# Designing a minibinder for a carrier domain-containing protein

The target is a carrier domain-containing protein from Actinomycetes.

Target sequence: MANSLSRDRLRSDIAGILGEDPTTISDDENLIDRGLDSIRLLMLTTRWQNDGFDIGFLDLADEPTIAAWAELTR

Starting minibinder: SEKEELSEKLGAGIVGFFQVIKDDDKELLKEVKELAKELKKEAKDERMIELAEKLEELAERYDPKEKEKAAKELDELAKELVDYYEN

Predicted structure:
């Protein structure tokens, strides 16, 4: 079903919540430093959980980068 | 705005509580409880007061032996906060 988020979906959703162009966000940069604050992070995890992805908040907090999150969803 | 500012604070409290669950950080749990109490005093909006009360109740009754239960209840509170923030 929805057991994985594609890297494209991750990038698009993160860029959308930050109000940025997806191409301007490096896969390795710290998303907290880009402005992904607590409420925006909860908005993303809630959205992904509602869409059926098995993503817990604790899984994302260790290394807040697109590259790290893509590894969790492979 | 006050809605935006208080939602950020409550969001930080929820994120902190997830970290409490992960690390069994008793000092951080105290900070989460204090944050919830301060939000209850600060908030004028009844919805925000209710959300802060729920965070406080979850934090005060937190049992390290029931982490899955706490995480599920906290997930539900997070959904309620996001709904409040977006509407």
């Amino acid at each position: 079903m929805a057991n994985s988020l594609s890297r494209d979906r991750l990038r698009s959703d993160i860029a959308g919540i930050l109000g940025e162009d997806p191409t301007t966000i490096s896969d390795d940069e710290n998303l907290i430093d880009r402005g992904l604050d607590s409420i925006r992070l909860l908005m993303l995890t809630t959205r992904w959980q509602n869409d059926g992805f098995d993503i817990g908040f604790l899984d994302l907090a260790d290394e807040p980068t697109i590259a790290a999150w893509a590894e969790l969803t492979r | 705005s006050e809605k935006e500012e208080l939602s950020e604070k409550l969001g930080a409290g929820i994120v902190g509580f997830f970290q409490v669950i992960k690390d069994d950080d008793k000092e951080l749990l105290k900070e989460v409880k204090e944050l919830a109490k301060e939000l209850k005093k600060e908030a004028k909006d009844e919805r925000m007061i209710e959300l802060a009360e729920k965070l406080e109740e979850l934090a005060e009754r937190y049992d390290p032996k029931e982490k899955e239960k706490a995480a599920k209840e906290l997930d539900e509170l997070a959904k309620e906060l996001v709904d409040y923030y977006e509407n």

All structures and binding effects described here are computed predictions; none has been measured in a laboratory.

## Where helices 1 and 4 meet the target

The binder's A12, on helix 1, grazes target S38, while its K79, on helix 4, rests against target T46. If A12L and K79L are made together, does binding suffer?

Yes, binding is predicted to suffer, so the starting design remains the parent sequence. L12 packs against S38 and hydrogen-bonds to it through the backbone, and L79 still meets T46. The binder's E8 stops packing on target D37, but the contacts do not reveal which replacement hurts.

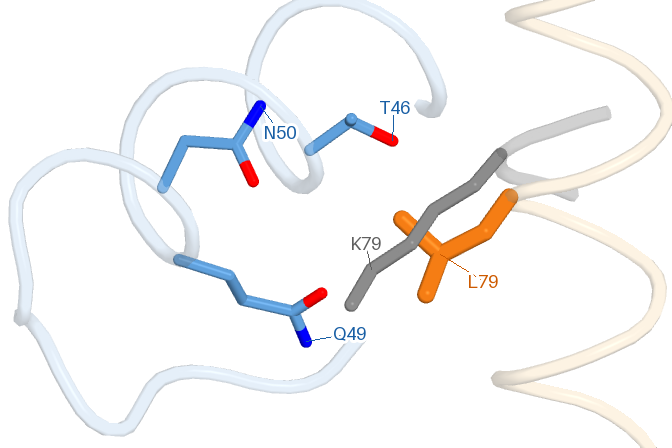
K79L beside target T46, Q49 and N50, with the old side chain in gray, the new one in orange and target residues in blue. Here and below, any dashes link polar atoms that lie close in one sampled model; only those that persist from model to model count as bonds in the text.

The binder's V15 sits against target S38, L42 and F57. Would V15I tighten or loosen the grip?

Likely neither: predicted binding is about the same, and the parent sequence keeps valine. Isoleucine reaches target L41 but gives up F57, so its extra carbon seems to trade one hydrophobic contact for another.

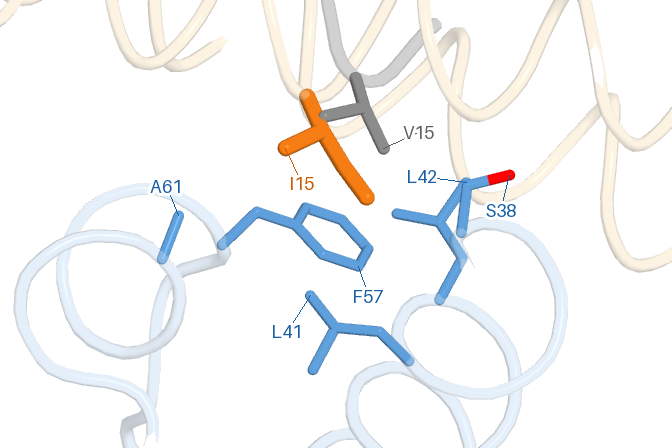
V15I among target S38, L41, L42 and F57.

The binder's G11 lightly brushes target S38 and L42, its F18 lies on target F57 and L58, and its D75 only just reaches target Q49. Is the combination of G11L, F18M and D75E positive, negative or null for affinity?

Strongly negative, by prediction, and the design is dropped. No reliable bound arrangement emerges. Crowding by leucine where glycine had no side chain is plausible, though this design cannot separate the three replacements.

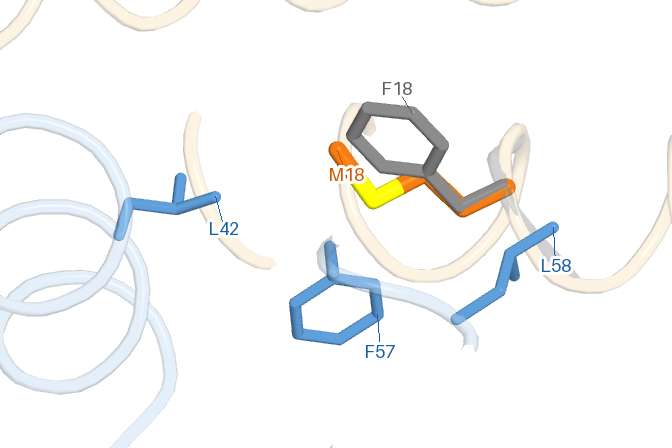
F18M near target L42, F57 and L58, with the variant laid onto the parent's pose.

Would D75N alone, at that same marginal contact with target Q49, disrupt binding?

No, it enhances predicted binding, and D75N enters the parent sequence. Asparagine forms a hydrogen bond with Q49. It also removes a negative charge with little change in shape, and either effect could help.

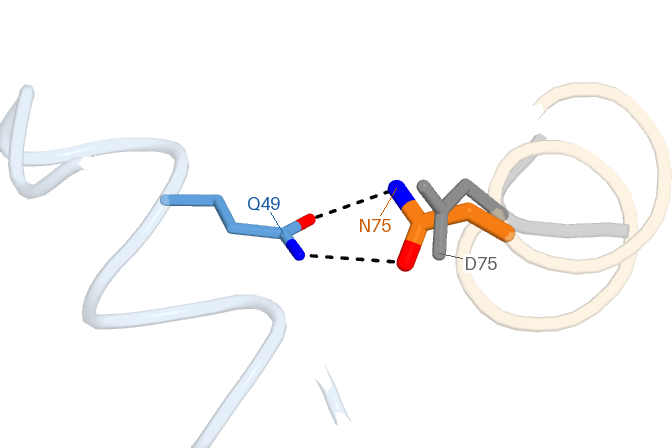
D75N next to target Q49.

The binder's F18 leans on target F57 and L58, and its E86 on target M43. What do F18Q and E86M together do to binding?

They impair it in the model, and neither is kept. Both new side chains touch the same partners as before. A polar amide may suit the greasy F57 and L58 poorly, but E86M could equally be responsible.

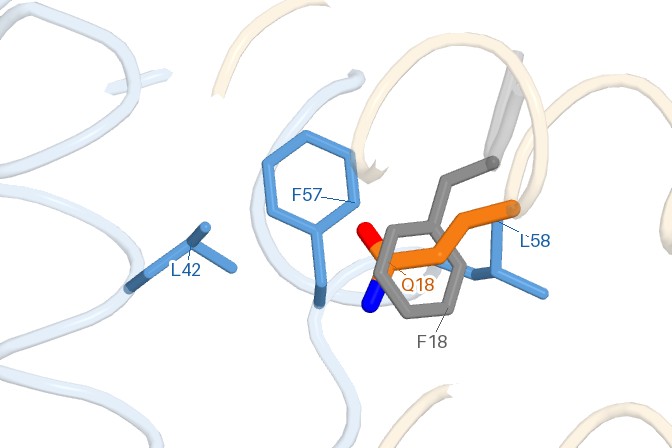
F18Q beside target L42, F57 and L58.

The binder's N75 hydrogen-bonds to target Q49. If N75S is made, does binding suffer?

No, it is expected to hold steady, and the parent sequence retains N75. Serine loses the hydrogen bond and touches target F57 instead, while the binder's E8 gains contacts with target D37 and S38. Since both neutral residues serve at position 75, shedding aspartate's charge may matter more than the bond to Q49.

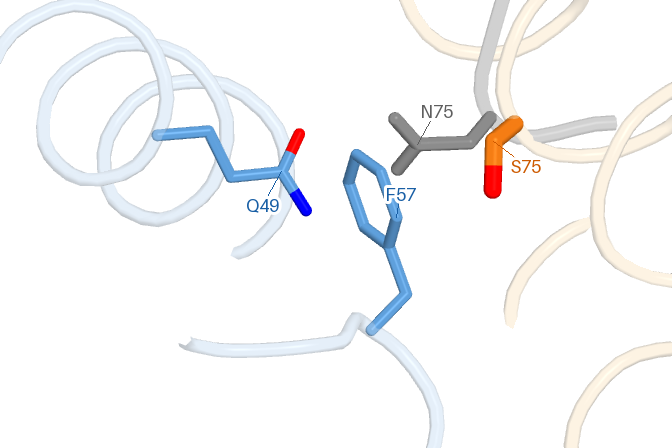
N75S with target Q49 and F57.

## The hydrophobic patch and its charged borders

The binder's K9 and Q19 have no steady partner on the target, and its V15 contacts target S38, L42 and F57. Would K9R, V15I and Q19R together tighten or loosen the grip?

Tighten it, according to the prediction, and all three join the parent sequence. R19 lies along target L58 and forms a salt bridge with target D62, a good use of arginine's long chain and positive tip. R9 finds no steady partner, and I15 keeps S38 and L42. Elsewhere, the binder's E4 gains a salt bridge with target R40. Q19R is a plausible contributor, but no design isolates it.

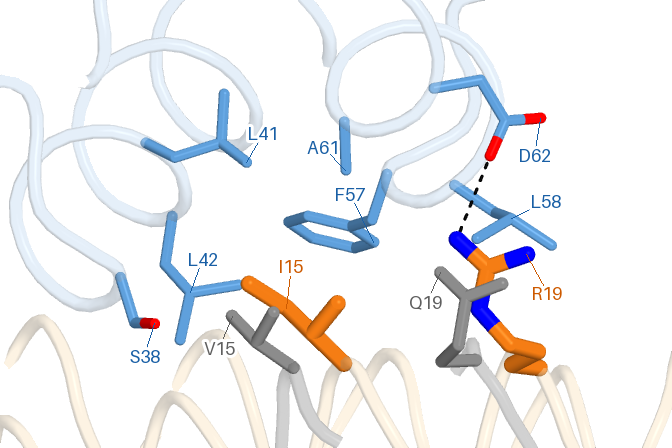
V15I and Q19R facing target S38, L42, F57, L58 and D62.

The binder's small A78 is tucked against target F57. Does A78F rate as positive, negative or null for affinity?

Most likely negative, with a large predicted loss, so alanine stays. The binder can no longer be placed on the target with confidence. Pairing two aromatic rings can be favorable, but there is probably no room for a second one here.

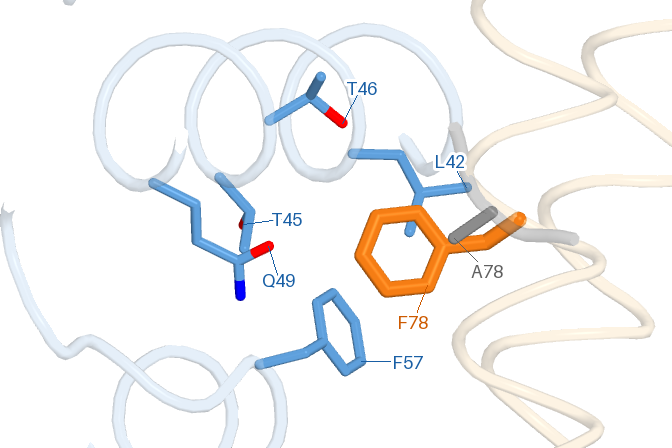
A78F amid target L42, T46, Q49 and F57.

The binder's E8 hydrogen-bonds to target S38 and to the backbone of S38 and I39, despite lying against the like-charged target D37. Its I14 skims target L42, and its L81 packs against I39. Would E8D, I14L and L81Y disrupt binding?

Yes, predicted binding is badly disrupted, and the parent sequence stands. D8 loses the hydrogen bonds and scarcely reaches I39, L14 still only skims L42, and Y81 meets L42 instead of I39. Aspartate may be too short to do glutamate's job, though the bulky tyrosine could also shift the binder.

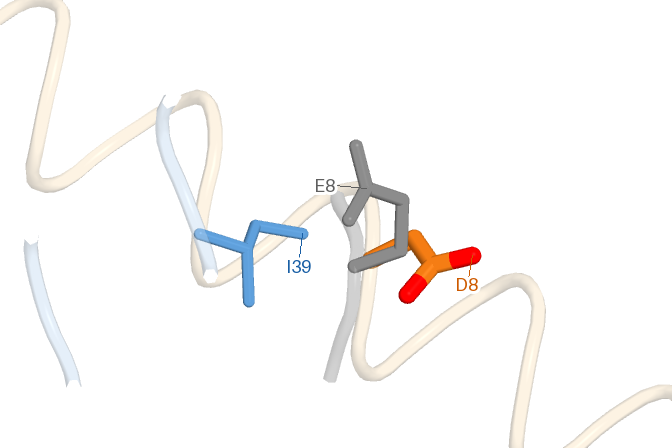
E8D near target I39, with the old binder laid onto the new pose.

The binder's V82 nestles against target L42 and M43. What does V82L do to binding?

It severely impairs computed binding and is discarded. Leucine touches the same two residues, yet the binder loses its E4 salt bridge to target R40 and its N75 hydrogen bond to target Q49. The longer side chain may nudge the whole binder out of position.

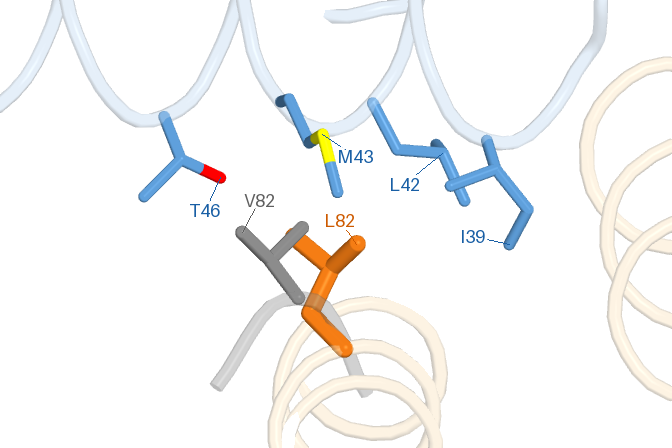
V82L among target I39, L42, M43 and T46.

The binder's I15 now contacts target S38 and L42, and its F18 contacts target F57. If I15V and F18Y are made, does binding suffer?

Yes, it is predicted to weaken, and both replacements are left behind. V15 swaps L42 for F57, Y18 touches F57 and target L58, and the binder's N75 and A78 lose contact with F57. Valine and isoleucine were about equal earlier, which casts suspicion on tyrosine, although the parent sequence has since changed.

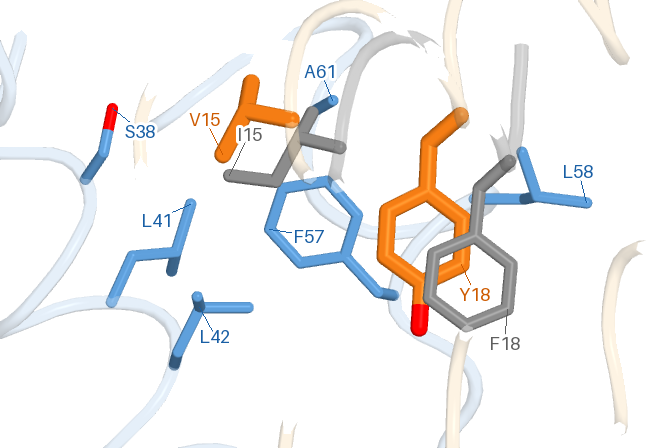
I15V and F18Y opposite target S38, L42, F57 and L58.

Near the end of helix 4, the binder's Y85 covers target I39 and M43. Would Y85M tighten or loosen the grip?

Loosen it, the model suggests, so tyrosine remains. Methionine makes only glancing contact with either residue. A broad ring probably covers this hydrophobic pair better than a thin, flexible chain.

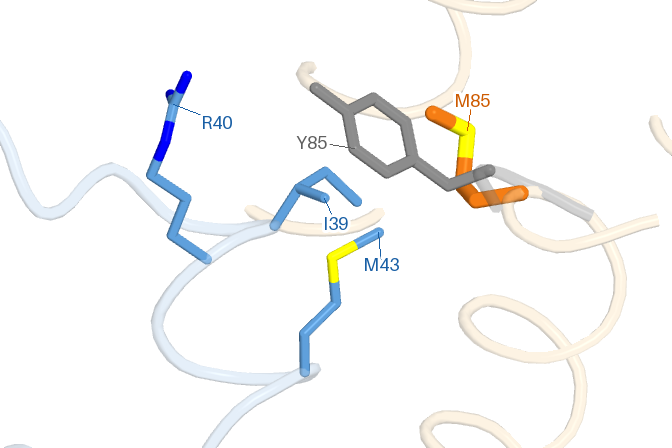
Y85M beside target I39, R40 and M43.

## Around target F57, S38 and I39

The binder's F18 rests on target F57, while its A71 makes no lasting contact with the target. Are F18S and A71D together positive, negative or null for affinity?

Most likely positive: predicted binding improves, and this design becomes the parent sequence. S18 touches both F57 and target L58, D71 has no steady partner, and the binder's I14 settles back onto target L42. A smaller residue at 18 may let helix 1 sit closer, but its effect cannot be separated from that of A71D.

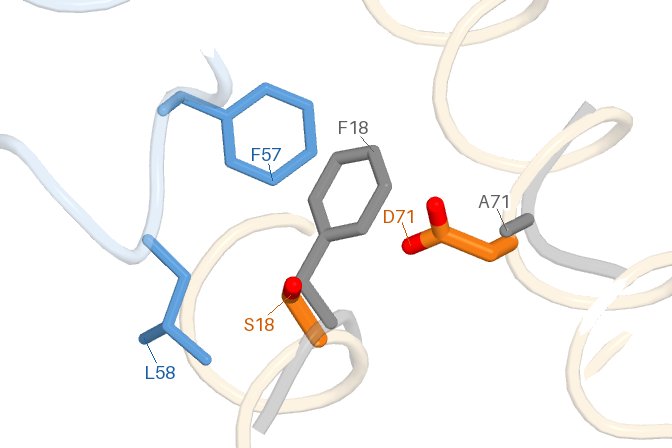
F18S and A71D, shown with target F57 and L58.

The binder's E8 hydrogen-bonds to target S38 beside the negative target D37, and its V82 contacts target L42, M43 and T46. Would E8R and V82Y disrupt binding?

Yes, and heavily, by prediction, so neither is carried forward. The model finds no convincing complex. Arginine would complement the charge of D37 but could forfeit glutamate's hydrogen bonds, and tyrosine probably overfills a site where even leucine fares badly.

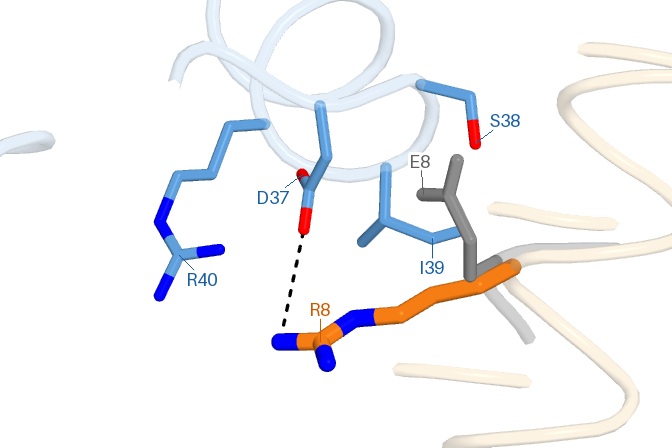
E8R near target D37, S38, I39 and R40.

The binder's G11 makes only faint contact with target S38 and L42. What does G11L do to binding on its own?

It sharply impairs predicted binding, and the parent sequence keeps glycine. Again there is no trustworthy bound structure, suggesting that the gap is too shallow for leucine. This replacement may also be enough to explain the earlier loss alongside F18M and D75E.

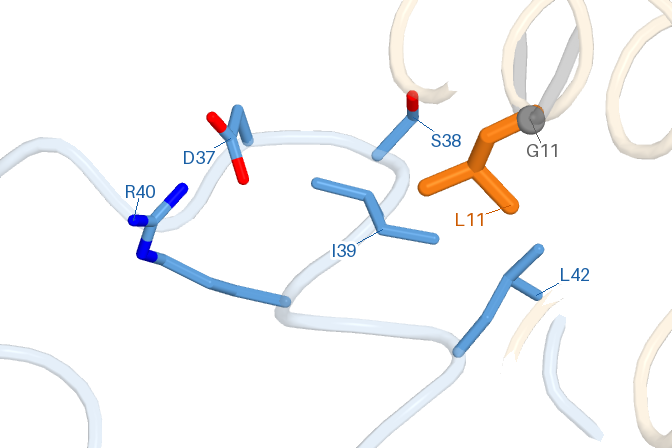
G11L near target S38, I39 and L42, with the variant laid onto the parent's pose.

With S18 and D71 now in the parent sequence, the binder's Y85 still lies across target I39 and M43. If Y85M is made in this setting, does binding suffer?

Yes, computed binding falls again, and Y85 is retained. Methionine does pack against both residues this time, so contact alone seems insufficient to replace the ring. As before, the salt bridge from the binder's E4 to target R40 disappears.

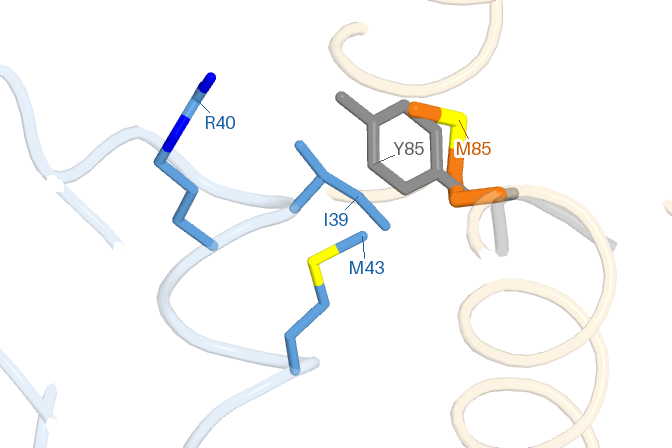
Y85M with target I39, R40 and M43.

The binder's G11 hardly touches target S38 and L42, and its L74 presses on target F57. Would G11A and L74S tighten or loosen the grip?

Tighten it, the prediction says, and both are kept. A11 packs against target S38, I39 and L42. S74 largely lets go of F57, which the binder's I15 now contacts. Alanine's methyl group plausibly fills a space too small for leucine, though L74S may share the credit.

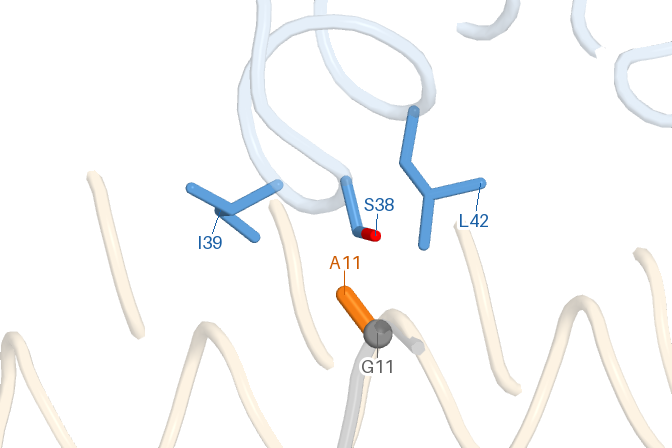
G11A against target S38, I39 and L42.

## The whole interface

This last design is the best overall and is predicted to bind far better than the start. It carries K9R, G11A, V15I, F18S, Q19R, A71D, L74S and D75N.

Final sequence: SEKEELSERLAAGIIGFSRVIKDDDKELLKEVKELAKELKKEAKDERMIELAEKLEELAERYDPKEKEKADKESNELAKELVDYYEN

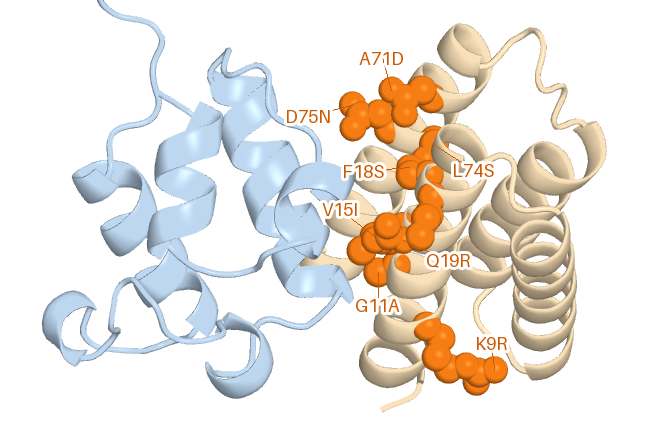
The final complex, with the target in pale blue, the binder in pale orange and side chains that differ from the start as orange spheres.

The predictions favor compact side chains over the target's hydrophobic patch of I39, L42, M43 and F57. On the binder, that means alanine at 11 and 78, valine at 82, and valine or isoleucine at 15, with serine accepted at 18. Larger residues suit the end of helix 4, where L81 meets target I39 and the ring of Y85 covers target I39 and M43.

Around that patch, the favored design makes polar contacts. Its E8 hydrogen-bonds to target S38 and the backbone of I39, its E4 pairs with target R40, and its R19 and K22 pair with target D62. Near target Q49, a neutral polar residue at binder position 75 is preferred to aspartate.

Above all, the predictions argue against extra bulk in the middle of the interface: G11L, A78F and V82L each cause a large computed loss alone. They also disfavor methionine at 85 and suggest caution in replacing E8, although that position changes only alongside others.